# Substitutions in a nanobody against a Veillonella DUF3343 protein

The target, a DUF3343 domain-containing protein from Veillonella: MLTTKPTLIITFPTTTQTMAAERCCEHHHLPGRLVPIPAILSAGCGLSWAADPSDKEGLLRAFADDGITYETVTVIDL

The starting nanobody, numbered sequentially along its chain: EVQLVESGGGLVQTGDSLRLSCAASGSSSGNQIMAWFRQAPGKQRELVARVRDDGSTYYADFAKVRFTISRDTAKQTVYLQMSSLRPEDTAVYYCAVLNDEGQYWGQGTQVTVSS

Folding the sequences together gives this model.
């Protein structure tokens, strides 16, 4: 039995965009939460947005509509 | 730029309450998000709660009932009131601040809940 599951991770080029994404999700009742960027994706420090992979299209559409620039969009097992 | 000083951790018993504090200094533009994360041994660091400069809050599911985040904007301090503590709440709790200059982390404060 696996203890990990596929998780959508969205990263952003700046902290300002990360905060904007979190605000966007709250205002639009979109799923997800802030998580530290998984080490497999980046050696640097930072926060990313984690959500269920099925929510990808809705999240990316909302970010685009609000002018939020995202950097990496990927699914990894967490 | 921003320096974070955490306090309030310690050893407590199941059912006890504990209040964590984190004071931020050095920010010229104010801290737009103040948050608490936690990391148990062998687990990934996870969000506990965050509060924005407009006062809005978000809580992880495990925290919604038992924990309360608040901030004192004048002191640039964020608090985490933890109630009904359980052994699974044992972790290092980290304060985090996000602002226009970047993100900043405290050194962490240990919370240990014995049965």
């Amino acid at each position: 039995m696996l203890t990990t599951k596929p998780t959508l991770i969205i990263t952003f080029p700046t902290t300002t965009q990360t905060m904007a994404a979190e605000r966007c999700c709250e205002h639009h009742h979109l799923p997800g939460r802030l998580v530290p960027i998984p080490a497999i994706l980046s050696a640097g420090c930072g926060l990313s947005w984690a959500a269920d992979p099925s929510d990808k299209e809705g999240l990316l559409r909302a970010f685009a509509d609000d002018g939020i620039t995202y950097e990496t969009v990927t699914v990894i097992d967490l | 730029e921003v320096q974070l000083v955490e306090s309030g951790g310690g050893l407590v018993q199941t059912g006890d309450s504990l209040r964590l504090s984190c004071a931020a200094s050095g920010s010229s533009s104010g801290n737009q998000i103040m948050a608490w994360f936690r990391q148990a041994p062998g687990k990934q660091r996870e969000l506990v709660a965050r509060v924005r400069d407009d006062g809005s809050t978000y809580y992880a599911d495990f925290a919604k009932v038992r924990f309360t985040i608040s901030r004192d904007t004048a002191k640039q301090t964020v608090y985490l009131q933890m109630s009904s503590l359980r052994p699974e709440d044992t972790a290092v709790y980290y304060c985090a601040v996000l602002n226009d200059e970047g993100q900043y982390w405290g050194q962490g404060t240990q919370v240990t809940v014995s049965s």

The target's site spans helical residues Thr15, Thr16, Met19, Glu22, Arg23, Cys25 and Glu26, strand residues Leu34, Pro36, Leu47 and Trp49, and loop residues Gly32, Cys45 and Gly46. All structures and binding effects here are computed, not measured.

Substitutions are in the binder, and each trial modifies, and is compared with, the best design so far.

## Arginine 50 to lysine

Can lysine replace this CDR2 arginine? The substitution is predicted to be strongly deleterious. Arg50 forms salt bridges with the target's Glu22 and Glu26, whereas the lysine variant has no reliable placement. Positive charge alone is apparently insufficient.

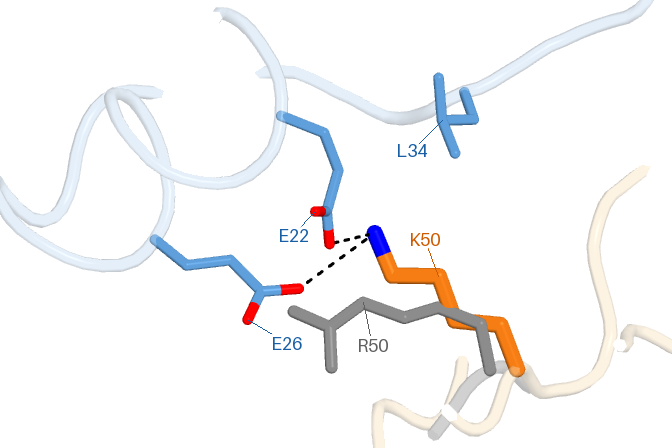
Arginine 50 to lysine near Glu22, Glu26 and Leu34, with old side chain gray, new orange and target residues blue. Dashes in these pictures mark polar contacts in a single prediction; the description keeps to bonds found in a majority of the models.

## Aspartate 100 to valine

What does valine do here in CDR3? It is expected to hurt badly. Asp100 only grazes the target's Thr16 and Met19, yet without it the complex becomes uncertain. Such light contacts leave the loss unexplained.

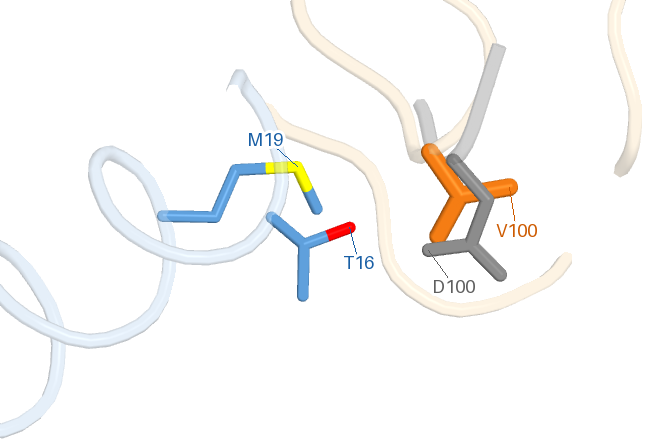
Aspartate 100 to valine near target Thr16 and Met19.

## Isoleucine 33 to leucine

Does moving a branch matter in CDR1? The change is predicted to be neutral. Ile33 rests against the target's Met19, while leucine brushes Met19, Glu22 and Leu34. Isoleucine stays.

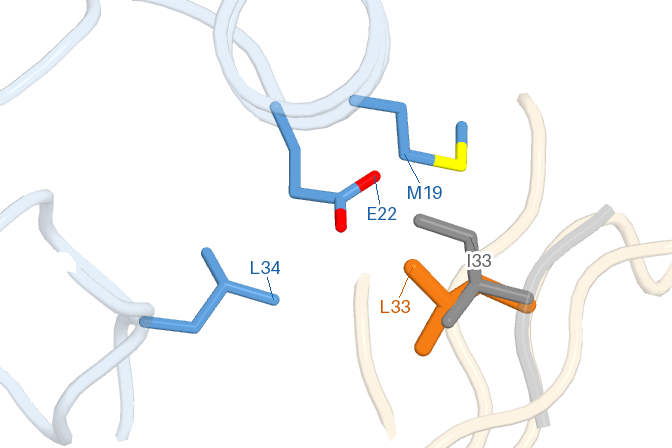
Isoleucine 33 to leucine near target Met19, Glu22 and Leu34.

## Threonine 57 to asparagine

And exchanging polar residues in CDR2? Little difference is expected. Neither side chain consistently reaches the target, and threonine remains.

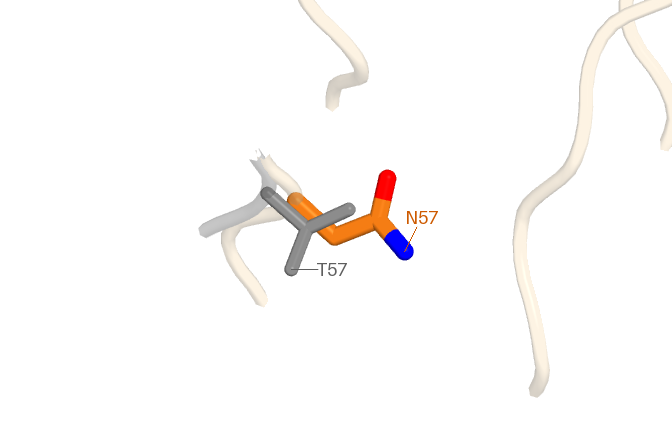
Threonine 57 to asparagine, with no target residue close enough to draw.

## Arginine 50 to asparagine, asparagine 99 to phenylalanine

How does this CDR2 and CDR3 pair fare? It is predicted to be highly deleterious. Arg50's salt bridges become impossible, a bulky ring replaces Asn99 beside the target's Thr15 and Met19, and no dependable complex emerges. Either substitution could be responsible.

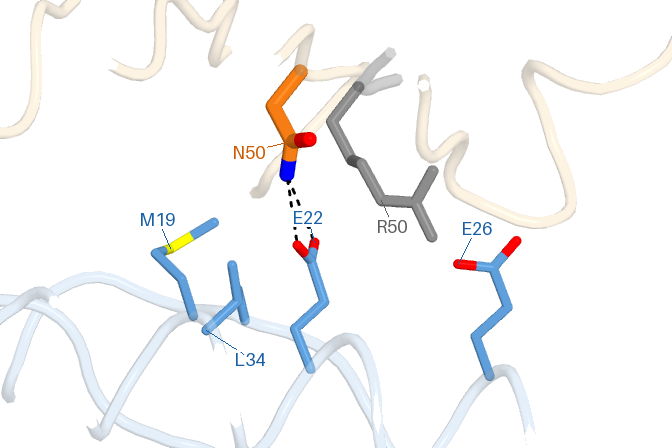
Arginine 50 to asparagine near target Met19, Glu22, Glu26 and Leu34.

## Asparagine 99 to glutamate

What about an acid at 99? The predicted effect is neutral, so asparagine stays. Both residues skim the target's Thr15 and Met19. The binder's Asp100 gains a hydrogen bond to Thr16, while its Gln32 leaves Met19.

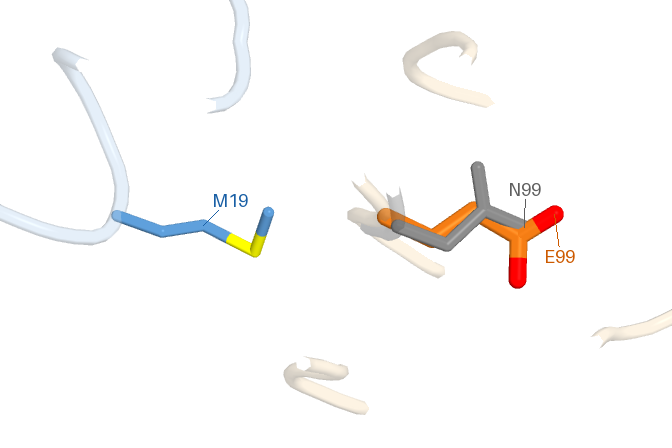
Asparagine 99 to glutamate near target Met19.

## Leucine 98 to valine, glycine 102 to asparagine

What follows from these CDR3 substitutions? They are expected to hurt greatly. Leu98 nestles against the target's Thr15, Met19 and Leu47, and Gly102 grazes Thr15, but the variant's placement is unresolved. Valine's shorter reach or the loss of glycine's flexibility may be responsible.

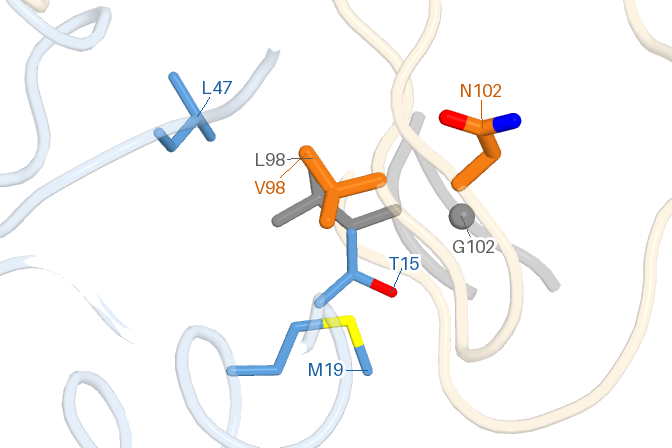
Leucine 98 to valine and glycine 102 to asparagine near target Thr15, Met19 and Leu47.

## Glutamine 103 to glutamate

What if this CDR3 amide becomes an acid? That is expected to help, and it is carried forward. Both lie against the target's Gly46, but the hydrogen bond moves from Leu47's backbone to Gly46's. A carboxylate accepts hydrogen bonds well, which may suit this loop's backbone NH groups.

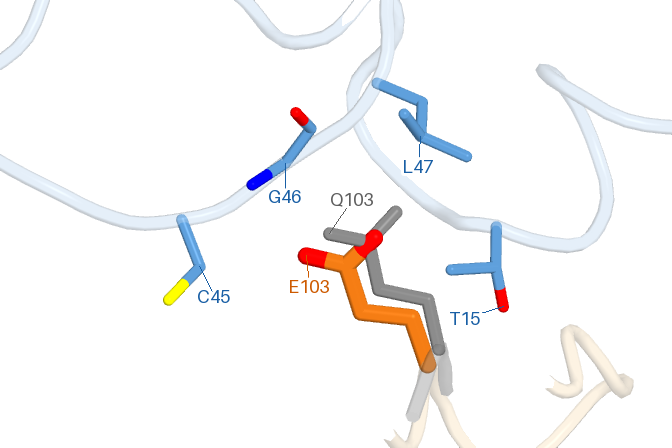
Glutamine 103 to glutamate near target Thr15, Cys45, Gly46 and Leu47.

## Arginine 50 to leucine

How does a hydrophobic residue fare at 50? It is predicted to be beneficial and is kept. Leucine gives up the salt bridges to Glu22 and Glu26 and settles against the target's Met19.

As the binder shifts, its Ile33 meets Thr15, its Leu47 meets Leu34, and its Ser56 hydrogen-bonds to Arg23. Its Arg45 leaves Pro36, Leu98 leaves Met19, and Arg52 loses the Glu26 salt bridge. Nonpolar packing in a new orientation may compensate, something lysine and asparagine would supply less readily.

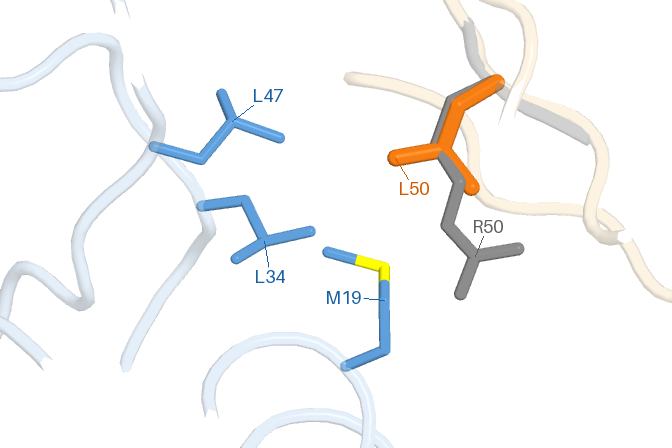
Arginine 50 to leucine near target Met19, Leu34 and Leu47, with the old binder laid onto the new pose.

## Glutamate 103 to lysine

What does reversing this charge do? It is expected to hurt severely. Glu103 now hydrogen-bonds to the target's backbone at Cys45 and Gly46, while the lysine variant cannot be placed reliably. Lysine's ammonium cannot accept hydrogen bonds, a plausible cause.

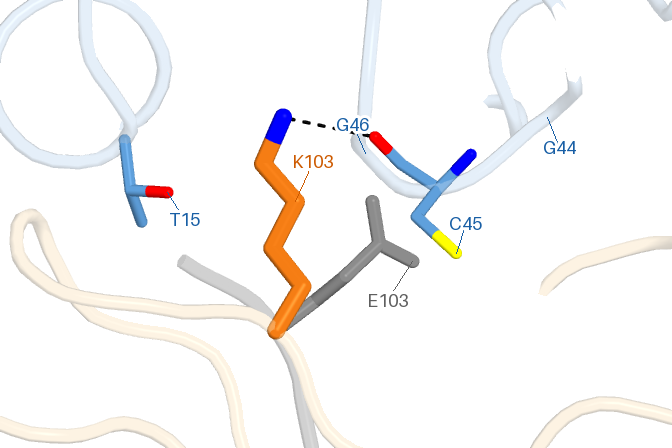
Glutamate 103 to lysine near target Thr15, Gly44, Cys45 and Gly46.

## Asparagine 99 to aspartate, aspartate 100 to glutamine

Can the acid move one position earlier? The pair is predicted to be strongly deleterious. Asn99's backbone now hydrogen-bonds to the target's Thr15, while Asp100 touches Thr14 and bonds to Thr16's side chain and the backbone of Thr15 and Thr16. The variant lacks a trustworthy arrangement, perhaps because this network needs a short acid at 100.

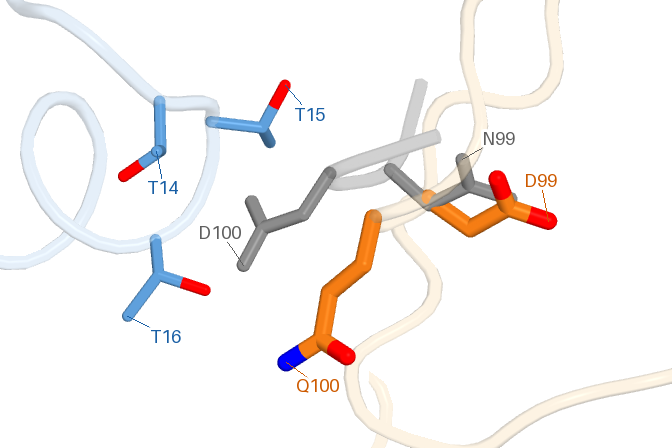
Asparagine 99 to aspartate and aspartate 100 to glutamine near target Thr14, Thr15 and Thr16, laid onto the earlier pose.

## Aspartate 100 to tyrosine, glutamate 103 to arginine

Suppose both these acids give way to larger residues? This is expected to hurt badly. The carboxylates that engage the target's backbone at Thr15, Thr16, Cys45 and Gly46 are gone, and the modelled complex is unreliable. Their separate shares are unknown.

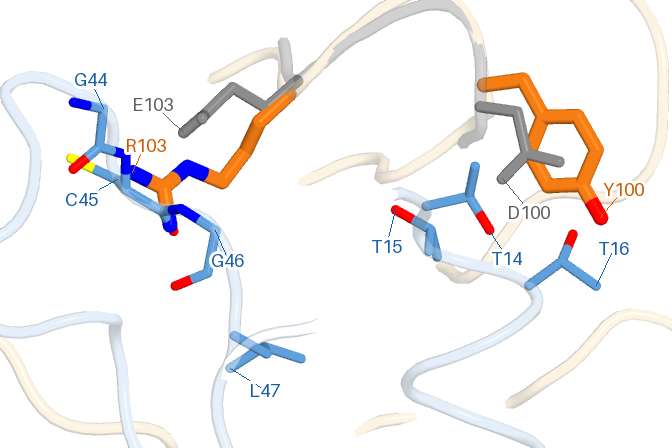
Aspartate 100 to tyrosine and glutamate 103 to arginine near target Thr14 to Thr16 and Gly44 to Leu47, laid onto the earlier pose.

## Tyrosine 58 to phenylalanine, asparagine 99 to methionine

What if CDR2 and CDR3 each become less polar? The result is predicted to be highly deleterious. Tyr58 lies against the target's Glu22 and Leu34 and hydrogen-bonds to Leu34's backbone; Asn99's backbone bonds to Thr15. The variant has no clear placement, and the missing hydroxyl cannot be blamed separately from the methionine.

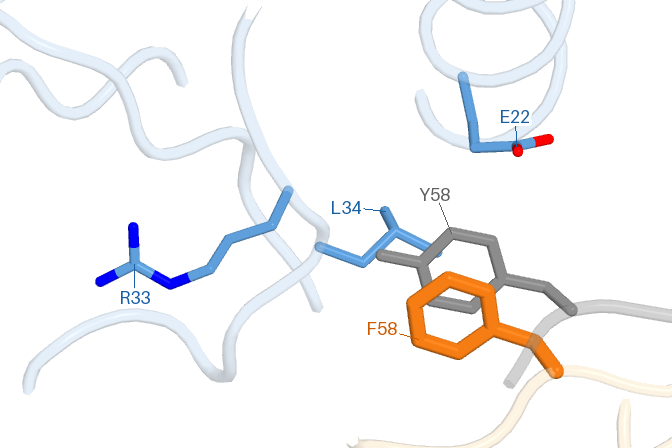
Tyrosine 58 to phenylalanine near target Glu22, Arg33 and Leu34.

## Isoleucine 33 to methionine

Does an unbranched chain suit position 33? It is expected to hurt greatly. Methionine keeps isoleucine's contact with the target's Met19 but loses Thr15, and the binder's Asp100 leaves Thr14. Since leucine was tolerated earlier, a compact, branched shape may matter.

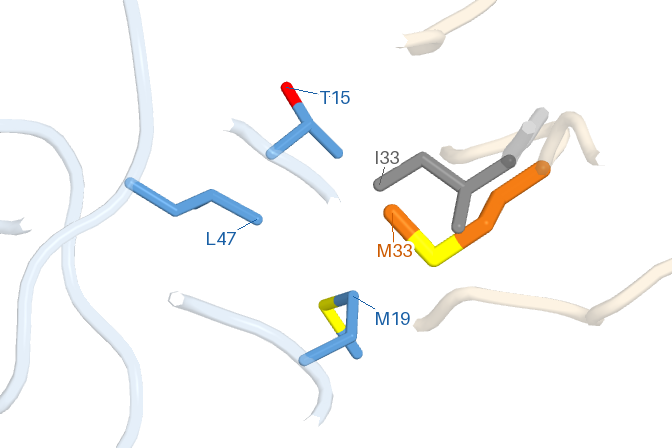
Isoleucine 33 to methionine near target Thr15, Met19 and Leu47.

## Threonine 57 to glutamate, tyrosine 58 to arginine

What do adjacent opposite charges do in CDR2? They are predicted to be beneficial, and both are kept. Arg58 trades tyrosine's Leu34 contacts for salt bridges with the target's Glu22 and Glu26 and a hydrogen bond to Glu22's backbone. Glu57 brushes Glu26, which threonine did not. Arginine complements this acidic patch, though neither substitution is tested alone.

The binder shifts: its Arg45 regains Pro36, Leu50 meets Glu22, and Arg52 leans on Glu26. Its Ile33, Phe37 and Leu47 part from Thr15, Pro36 and Leu34, respectively.

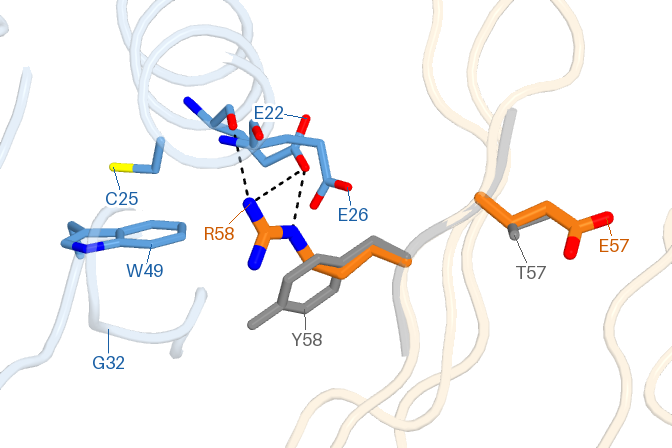
Threonine 57 to glutamate and tyrosine 58 to arginine near target Glu22, Cys25, Glu26, Gly32 and Trp49, with the old binder laid onto the new pose.

## Arginine 58 to tyrosine, glutamate 103 to glutamine

What happens when these two revert? They are expected to hurt. Tyr58 regains the target's Leu34 but forfeits the salt bridges, and Gln103 hydrogen-bonds to Cys45's backbone instead of Gly46's. The binder shifts again, with Leu50 returning from Glu22 to Met19. Either lost charge could contribute.

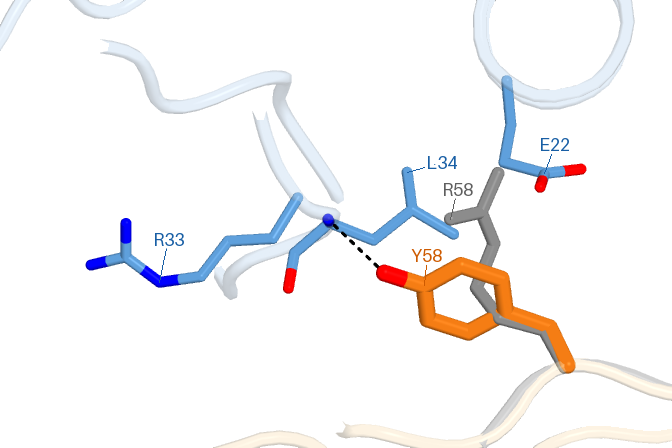
Arginine 58 to tyrosine near target Glu22, Arg33 and Leu34, with the old binder laid onto the new pose.

## Glutamate 103 to tryptophan

How does a large ring fare at 103? It is predicted to be severely deleterious. Glu103 fits against the target's Cys45 and Gly46, whereas the tryptophan variant has no credible placement. The indole is bulky and probably cannot replace glutamate's backbone hydrogen bond.

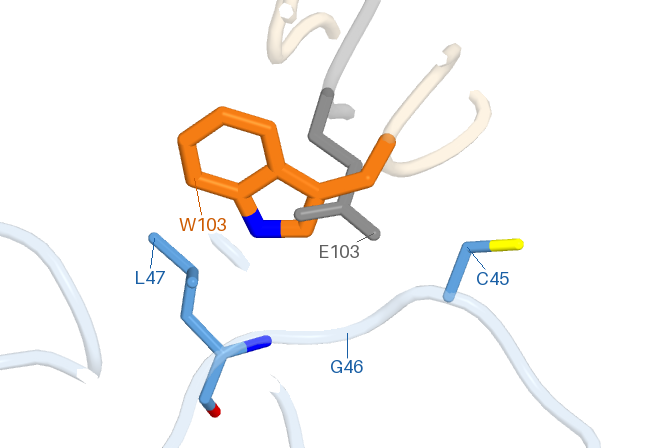
Glutamate 103 to tryptophan near target Cys45, Gly46 and Leu47.

## Glutamate 103 to histidine

And a smaller, polar ring? It is expected to hurt badly. Histidine keeps the packing against the target's Cys45 and Gly46 and hydrogen-bonds to both backbones, although the binder's Asp100 stops resting on Thr16. These contacts scarcely explain so large a loss.

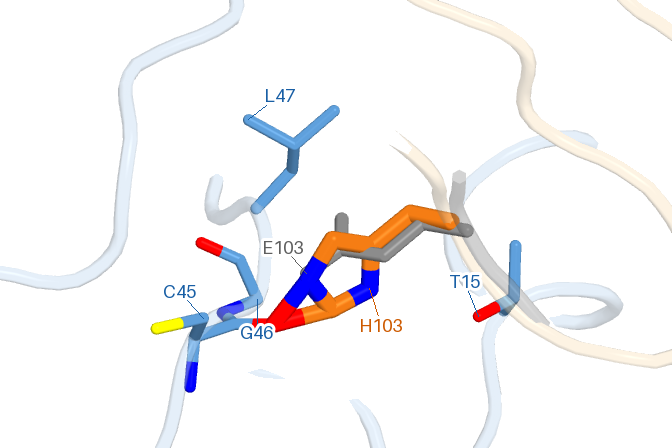
Glutamate 103 to histidine near target Thr15, Cys45, Gly46 and Leu47.

## What this target wants from a binder

The best design overall carries Leu50, Glu57, Arg58 and Glu103: EVQLVESGGGLVQTGDSLRLSCAASGSSSGNQIMAWFRQAPGKQRELVALVRDDGSERYADFAKVRFTISRDTAKQTVYLQMSSLRPEDTAVYYCAVLNDEGEYWGQGTQVTVSS

It is predicted to be far better than the start, with a confidently modelled interface.

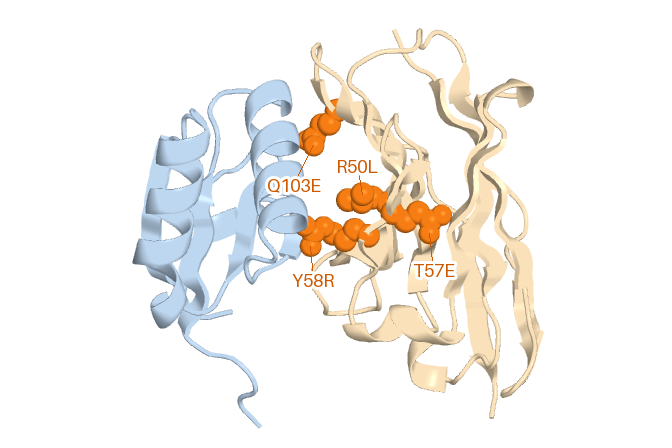
The final complex, target pale blue and binder pale orange, with side chains that differ from the start as orange spheres.

The predictions favor binder arginines at 52 and 58 facing the target's Glu22 and Glu26, with leucine at 50 alongside. They favor branched hydrophobic residues at 33 and 98, covering Met19 and, for Leu98, Thr15 and Leu47. The framework's Phe37 and Trp105 also cover the target's Leu47, and Arg45 covers Pro36. In CDR3, they favor Asp100 hydrogen-bonding to Thr16 and Glu103 to Gly46's backbone.

They argue against lysine at 50, methionine at 33, replacing Asp100, and basic or aromatic side chains at 103.